Biochemist: The target is a bacterial tRNA-specific adenosine deaminase.

Target sequence: MVQNAGNSLAGQRDVHFMEMALEEARQAAREGEIPVGAVLVRDGQVLARDHNRREQDRDATAHAEFLVIRQACRLLRRWRLSDTTLYVTLEPCPMCAGAIWNARVGRLVYGAWDSAAGSCGSQFNLPAHPSLNFRTEVTAGVLEEECRKILQDFLKARR

Starting nanobody sequence: QVQLQESGGGLVQPGGSLRLSCSASGSSGSPNGMGWYRQALGKQRELVANISINGFAAYIDSVKGRFTISRDNAKNMVYLQMNSLKPEDTAVYFCNARRALGLSIFDEEEYWGQGTQVTVSS

Computed backbone of the complex, before any changes:
């Protein structure tokens, strides 16, 4: 059933873009990277999509979220992303939660929780921290089991 | 090792309420994350609500405003208060717990309860 007025298609769009983020995650797994993918969207259009590249770039900060934020800022020639939605398959870590806040990302959608280091609803909830001057809207758990399974399968294969 | 036991399911009329409970027992310490999932007949299991060890709750859109997840870490309990129930909420409800091992990135153990039936019918 559609949700309250104005949201009848929102869940379908979230699933669509999270499926795109999952495809980026699958590509990361094929490249031997921890399978996290991200897609940044404005007005229904993909501004950037990427995946974790930490090993291949030899860069501790090359997380999917961080890469797409930087790409979108360059594309739009600005640092504020308040009219965008970020889709990512795994709950952002402390670094990426900070980047989301710094960039004023309007909405964050993530799939699986990171119980150990997740900073958007597990160990911390940075987007809702009362002392911060900007609030990113958060939707969690979109395609949660699929997003978790790709990570579980990747780690099992490396054992 | 964590063992989960659910209770509180049953038959209720539309608009009614139920409260599900799940006790976690076994090893020391509270699980890092706990939640409720549901599986309706002929459908895939879906997340309903998650709650972190620090009390941060998240819900799927279809239950926001109607369901409330809570936990009592001292008693190792998680609850799901379900108000304004609809026939679409009919499903087997499963308690889930996750414990971070801390050995590598995204390294956790996952535990499931047996499930409790919730039926909403006129």
């Amino acid at each position: 059933m559609v949700q309250n007025a104005g949201n009848s298609l929102a869940g379908q769009r979230d699933v669509h873009f999270m499926e795109m983020a999952l495809e980026e995650a699958r590509q990361a797994a094929r490249e031997g990277e921890i399978p996290v993918g991200a897609v940044l969207v404005r007005d229904g259009q993909v501004l950037a999509r990427d995946h974790n590249r930490r090993e291949q770039d030899r860069d501790a900060t090359a997380h999917a979220e961080f890469l797409v934020i930087r790409q979108a800022c360059r594309l739009l020639r600005r640092w504020r992303l308040s009219d965008t939605t970020l889709y990512v398959t795994l709950e952002p870590c402390p670094m990426c939660a900070g980047a989301i806040w710094n960039a004023r990302v309007g909405r964050l959608v993530y799939g699986a929780w990171d119980s150990a280091a997740g900073s958007c609803g597990s160990q911390f909830n940075l987007p809702a921290h009362p002392s911060l001057n900007f609030r990113t809207e958060v939707t969690a758990g979109v395609l949660e089991e699929e997003c978790r399974k790709i990570l579980q399968d990747f780690l099992k294969a490396r054992r | 090792q964590v063992q989960l036991q659910e209770s509180g399911g049953g038959l209720v009329q539309p608009g009614g309420s139920l409260r599900l409970s799940c006790s976690a027992s076994g090893s020391s310490g509270s699980p890092n994350g706990m939640g409720w999932y549901r599986q309706a007949l002929g459908k895939q299991r879906e997340l309903v609500a998650n709650i972190s060890i620090n009390g941060f709750a998240a819900y799927i859109d279809s239950v926001k405003g109607r369901f409330t997840i809570s936990r009592d870490n001292a008693k190792n309990m998680v609850y799901l208060q379900m108000n304004s129930l609809k026939p679409e909420d009919t499903a087997v409800y499963f308690c889930n717990a996750r414990r971070a091992l801390g050995l590598s990135i995204f390294d956790e153990e996952e535990y499931w309860g047996q499930g409790t039936q919730v039926t909403v019918s006129s």

Structural biologist: Structures and outcomes alike are computed rather than measured, with each binding change reflecting how a predictive model rates that variant's interface.

Biochemist: What happens in the first round, with A100L+F106L+E108L?

Structural biologist: Computed binding goes down sharply, so the starting design remains the parent sequence. All three positions are in CDR3. Originally, the binder's Ala100 rests against target Ala116, its Phe106 lies among target Leu90, Arg148, Leu151 and Leu155, and its Glu108 hydrogen-bonds to target Ser115. The variant cannot be placed reliably on the target, and I can't single out a responsible edit.

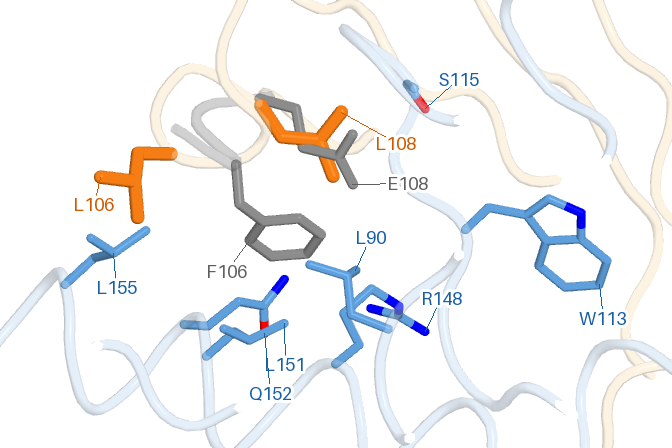
F106L and E108L overlaid on the parent's pose near target Leu90, Ser115, Arg148, Leu151 and Leu155, with old side chains gray, new ones orange and target residues blue. Each close-up shows one of several predicted models, with close polar atoms joined by dashes; only those that persist from model to model count as bonds in the text.

Biochemist: How about P31F+L103G+F106G?

Structural biologist: That combination is predicted to be harmless but no improvement, and it isn't kept. Binder positions 31 in CDR1 and 103 in CDR3 have no consistent target contact before or after. Removing the Phe106 ring leaves a glycine that only grazes target Leu155, which suggests that this hydrophobic packing matters less than its appearance implies.

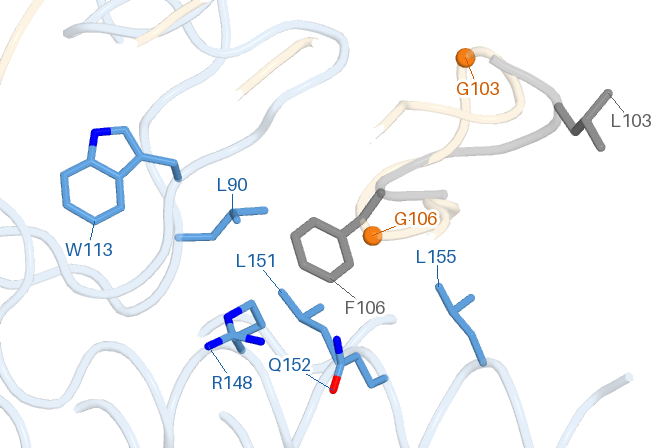
F106G and L103G, with target Leu90, Arg148, Leu151 and Leu155.

Biochemist: What does N32S+N50T do?

Structural biologist: The predicted effect is positive, and this becomes the parent sequence. In CDR1, Asn32 sits against target Ser115, whereas Ser32 only brushes target Ser115 and Gln123. In CDR2, Thr50 meets target Trp113, as the asparagine does.

The pose also shifts. Binder Tyr37 gains a hydrogen bond to target Trp113, while binder Leu47 and Phe56 settle against target Glu144 and Gln123, respectively. Binder Asn54 loses its hydrogen bond to the target's Gln123 backbone. The new seating may account for the gain, but this round doesn't separate the edits.

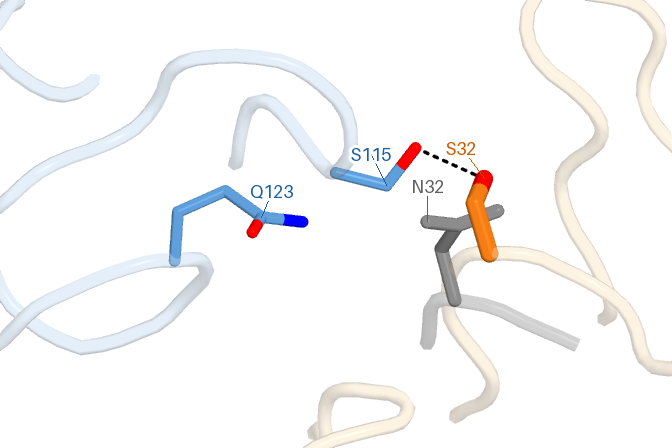
N32S beside target Ser115 and Gln123.

Biochemist: And L101F, in CDR3?

Structural biologist: It scores below the parent sequence and is dropped. Binder Leu101 just reaches target Arg159, and phenylalanine finds no lasting partner. Binder Phe106 also trades target Leu90 and Leu151 for Ile34. The added ring may disturb the loop, though the lost contacts are a weak explanation, since Phe106 already looks dispensable.

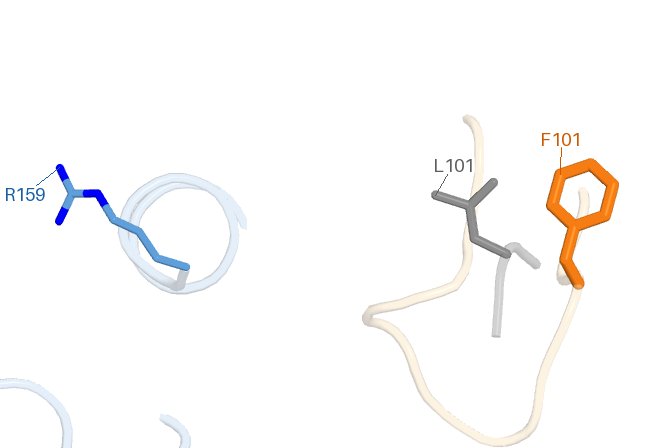
L101F near target Arg159.

Biochemist: What comes of R98M+E110N?

Structural biologist: The predicted effect is strongly negative, so neither edit is kept. In the parent's CDR3, Arg98 lies against target Trp113 and Ser115 and forms a salt bridge with target Glu144, despite the target's positive Arg148 nearby. Binder Glu110 pairs with that Arg148 and hydrogen-bonds to target Gln152. With both neutralized, no dependable binding arrangement emerges. Lost charge pairing is a plausible cause, although each edit's share is unknown.

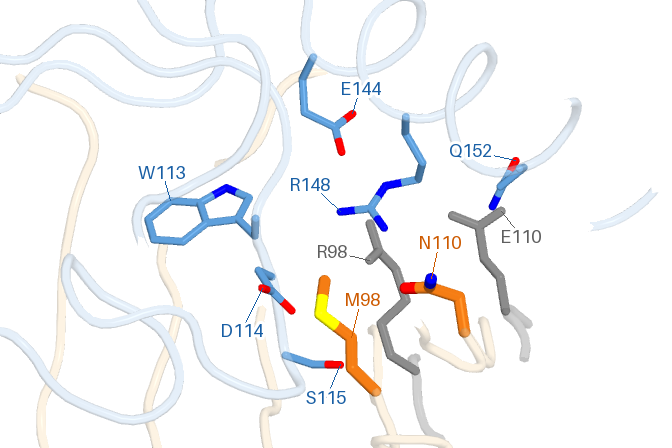
R98M and E110N, with target Trp113, Ser115, Glu144, Arg148 and Gln152.

Biochemist: How does G35M fare?

Structural biologist: It scores far below the parent sequence and is discarded. Gly35 in CDR1 makes glancing contact with target Trp113, and the methionine variant has no trustworthy placement. That light contact explains little, but there may be no room for a long side chain where glycine has only a hydrogen.

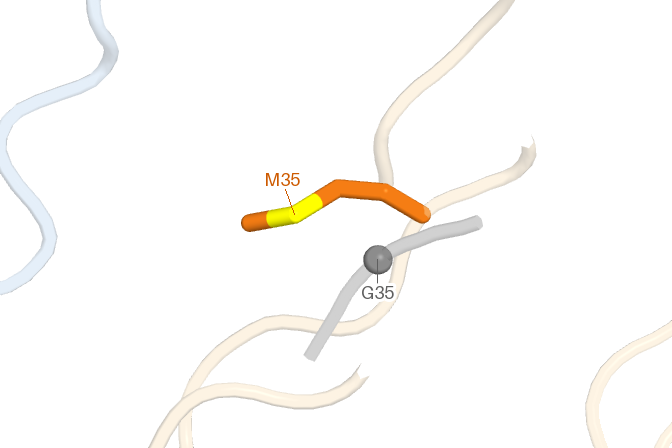
G35M, with no target residue close enough to be drawn.

Biochemist: What about E108I?

Structural biologist: Computed binding goes down, so the glutamate stays. Binder Glu108 hydrogen-bonds to target Ser115 while sitting near the similarly charged target Asp114. Isoleucine removes that possible repulsion but cannot make the side-chain bond, and it only skims target Ser115 and Ala116. Nearby, binder Ile105 picks up target Asp114, and binder Phe106 exchanges target Leu90 for Ile34. I infer that the hydrogen bond outweighs the awkward charge.

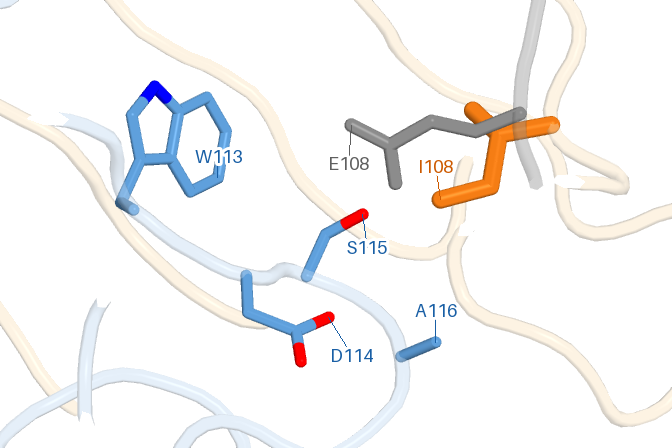
E108I beside target Asp114, Ser115 and Ala116.

Biochemist: This round has S52T+A57L, both in CDR2. What is the result?

Structural biologist: Computed binding is essentially unchanged, and the parent sequence stands. Like serine, binder Thr52 fits against target Ser122 and hydrogen-bonds to its backbone, as expected from their shared hydroxyl. Binder position 57 hardly reaches target Gly121 as either alanine or leucine. A new hydrogen bond from binder Asn54 to target Gln123 brings no evident net benefit.

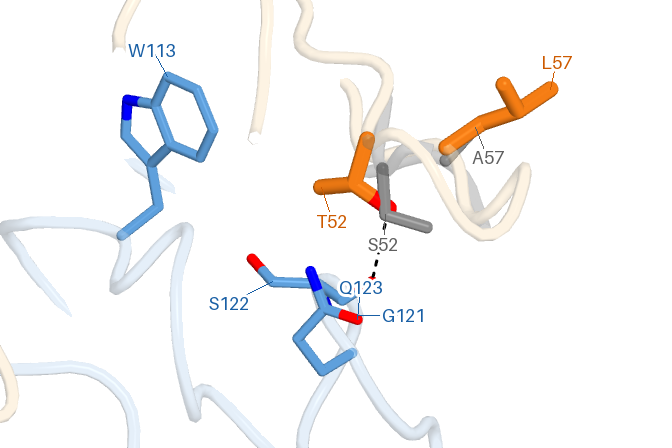
S52T and A57L, with target Gly121, Ser122 and Gln123.

Biochemist: And S52D?

Structural biologist: That is predicted to be very harmful and isn't carried forward. The parent's Ser52 bonds to the backbone of target Ser122, whereas the aspartate variant yields no convincing complex. A carboxylate is costly to remove from water and cannot donate a hydrogen bond, so charge may be poorly tolerated this close to the target's backbone.

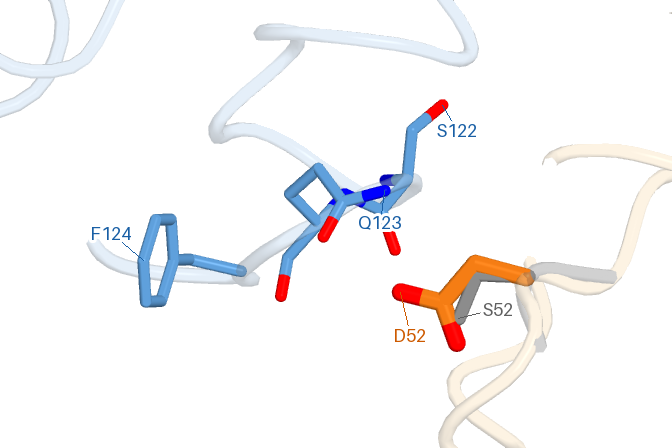
S52D overlaid on the parent's pose, beside target Ser122, Gln123 and Phe124.

Biochemist: What does L101R give?

Structural biologist: The predicted effect is neutral, so leucine is retained. Its faint contact with target Arg159 gives way to two positive charges near each other. Flexible arginines at the edge of an interface can often stay hydrated, which might explain the lack of a penalty.

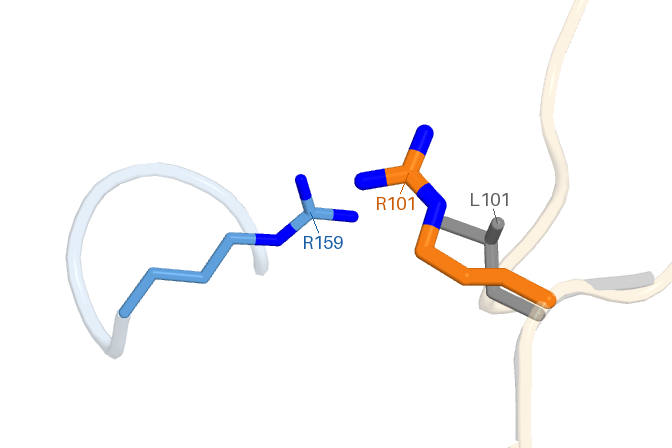
L101R near target Arg159.

Biochemist: How does G33D+S52A compare?

Structural biologist: Computed binding goes down steeply, and both edits are set aside. The parent's Gly33, in CDR1, lightly touches target Trp113 and Ser115, and alanine at binder position 52 removes the hydroxyl facing target Ser122. The variant's placement is too uncertain to read contacts from. Aspartate could be crowding a tight spot, but the two effects can't be separated.

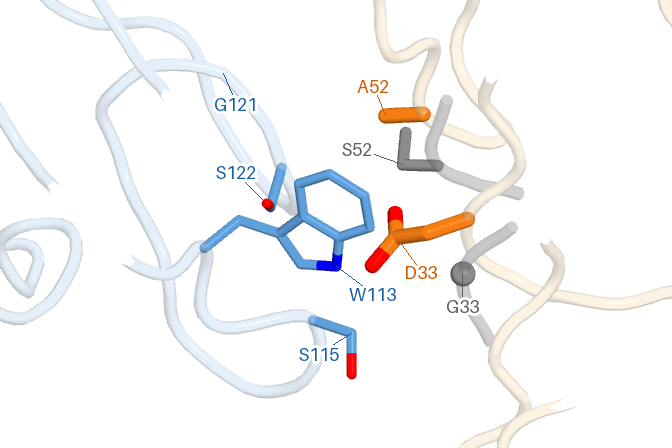
S52A and G33D, with target Trp113, Ser115, Gly121 and Ser122.

Biochemist: What happens with R98F?

Structural biologist: It scores far below the parent sequence, which stays in place. Binder Arg98 offers both packing against target Trp113 and Ser115 and a salt bridge to target Glu144. With phenylalanine, no credible pose is found. This edit isolates the position and suggests that an aromatic ring cannot replace arginine's charge and flexible reach.

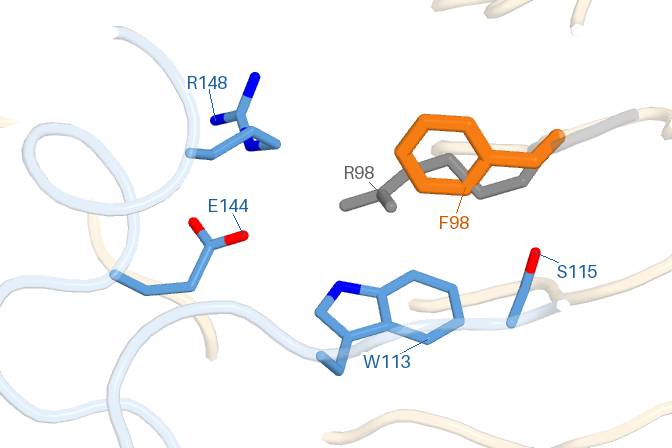
R98F overlaid on the parent's pose, with target Trp113, Ser115, Glu144 and Arg148.

Biochemist: What about T50N, which restores the starting residue?

Structural biologist: The predicted effect is negative and large, so threonine stays. Binder Asn50 still meets target Trp113, but binder Tyr37 and Arg98 lose their contacts with that tryptophan, and binder Asp61 loses its packing against target Thr139. Binder Asn54 regains its bond to the target's Gln123 backbone and binder Ala58 reaches Trp113, evidently without compensating. With Ser32 present, then, Thr50 matters, perhaps because its compact branched shape seats the surrounding residues around the ring.

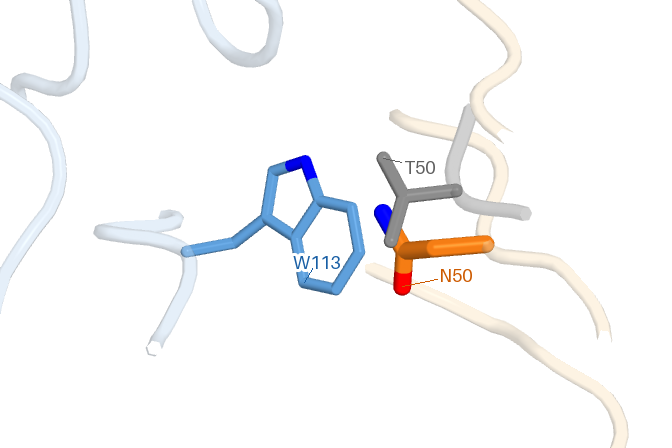
T50N beside target Trp113.

Biochemist: And F56I?

Structural biologist: Computed binding goes up substantially, making this the parent sequence. In CDR2, Phe56 lies against target Gln123 and Phe124. Ile56 keeps Phe124 and exchanges Gln123 for target Gly121 and Ser122, while binder Ala58 also comes against Gly121. The smaller, branched side chain seems to let CDR2 fit more closely along this target loop while preserving hydrophobic contact.

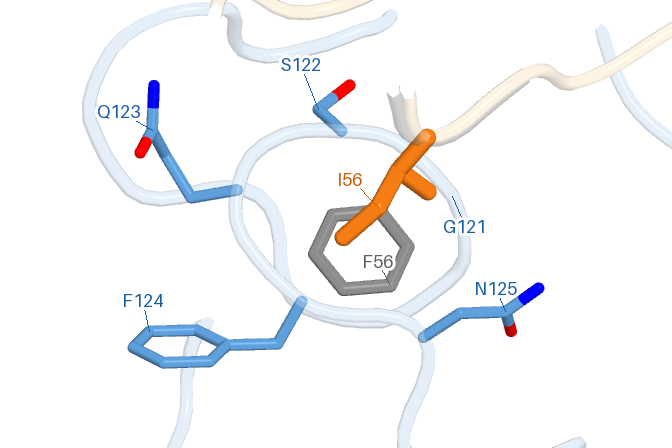
F56I beside the target loop from Gly121 to Asn125.

Biochemist: What is the outcome of S52G+L103G+F106G?

Structural biologist: Together they are predicted to be helpful, and all three enter the parent sequence. Binder Gly52 gives up the hydrogen bond to target Ser122 and only grazes it, so that bond appears dispensable here. Binder position 103 still has no regular partner. Phe106's packing against target Leu90, Asp114, Arg148, Leu151 and Leu155 dwindles to light touches on Asp114, Leu151 and Leu155, while binder Glu108 gains packing against target Ser115.

Mostly contacts are lost, so they don't readily explain the gain. The two CDR3 edits also appear in an earlier neutral combination, but the background differs, so I can't credit Gly52 alone.

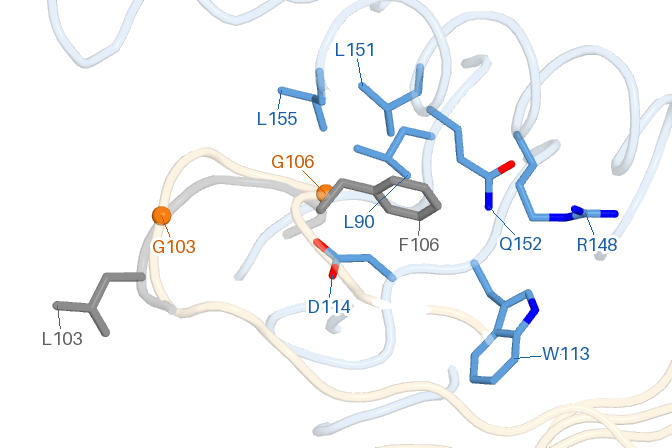
F106G and L103G, with target Leu90, Asp114, Arg148, Leu151 and Leu155.

Biochemist: What does E110D do?

Structural biologist: It scores about level with the parent sequence and isn't adopted. Binder Asp110 keeps the salt bridge to target Arg148 and the hydrogen bond to target Gln152, though it loses glutamate's packing against Arg148. Binder Arg98 now leans on Arg148 and bonds to the target's Trp113 backbone, and binder Tyr37 meets target Glu145. The carboxylate seems to matter more than the chain's length.

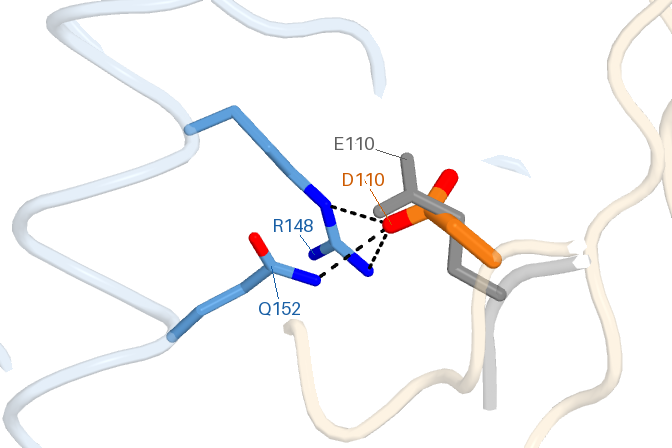
E110D beside target Arg148 and Gln152.

Biochemist: Which design is best overall?

Structural biologist: The one carrying N32S+N50T+S52G+F56I+L103G+F106G. Its computed binding is far above the starting design's, and its interface is predicted with confidence.

Final sequence: QVQLQESGGGLVQPGGSLRLSCSASGSSGSPSGMGWYRQALGKQRELVATIGINGIAAYIDSVKGRFTISRDNAKNMVYLQMNSLKPEDTAVYFCNARRALGGSIGDEEEYWGQGTQVTVSS

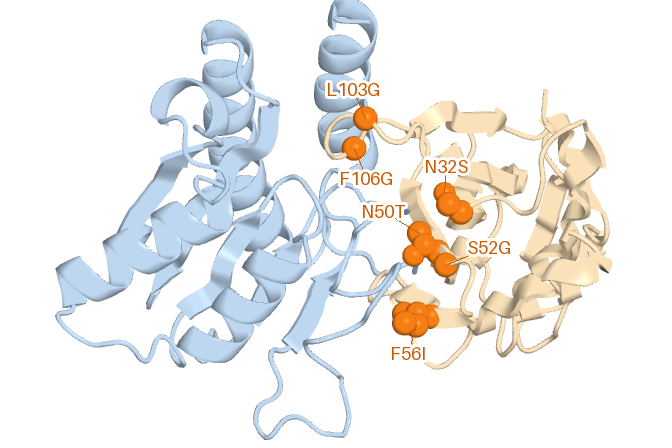
The whole final complex, with the target pale blue, the binder pale orange and side chains that differ from the start as orange spheres.

Biochemist: So what does this target want from a binder?

Structural biologist: The predictions favor compact, branched side chains in CDR2: Thr50 against target Trp113, and Ile56 against target Gly121, Ser122 and Phe124. In CDR3 they favor polar partners: Arg98 for target Glu144 and Trp113, Glu108 for target Ser115, and either acidic residue at 110 for target Arg148 and Gln152.

The framework also contributes in the model, though no edit tests it. Binder Tyr37 and Leu47 meet target Trp113 and Glu144, binder Arg45 pairs with target Glu145, and binder Asp61 hydrogen-bonds to target Thr139.

Glycine suffices at binder positions 52, 103 and 106, at least in combination. The predictions argue against methionine at 35, asparagine at 50 alongside Ser32, aspartate at 52 and phenylalanine at 101, and against trading the binder's charged Arg98 or Glu108 for a hydrophobic side chain.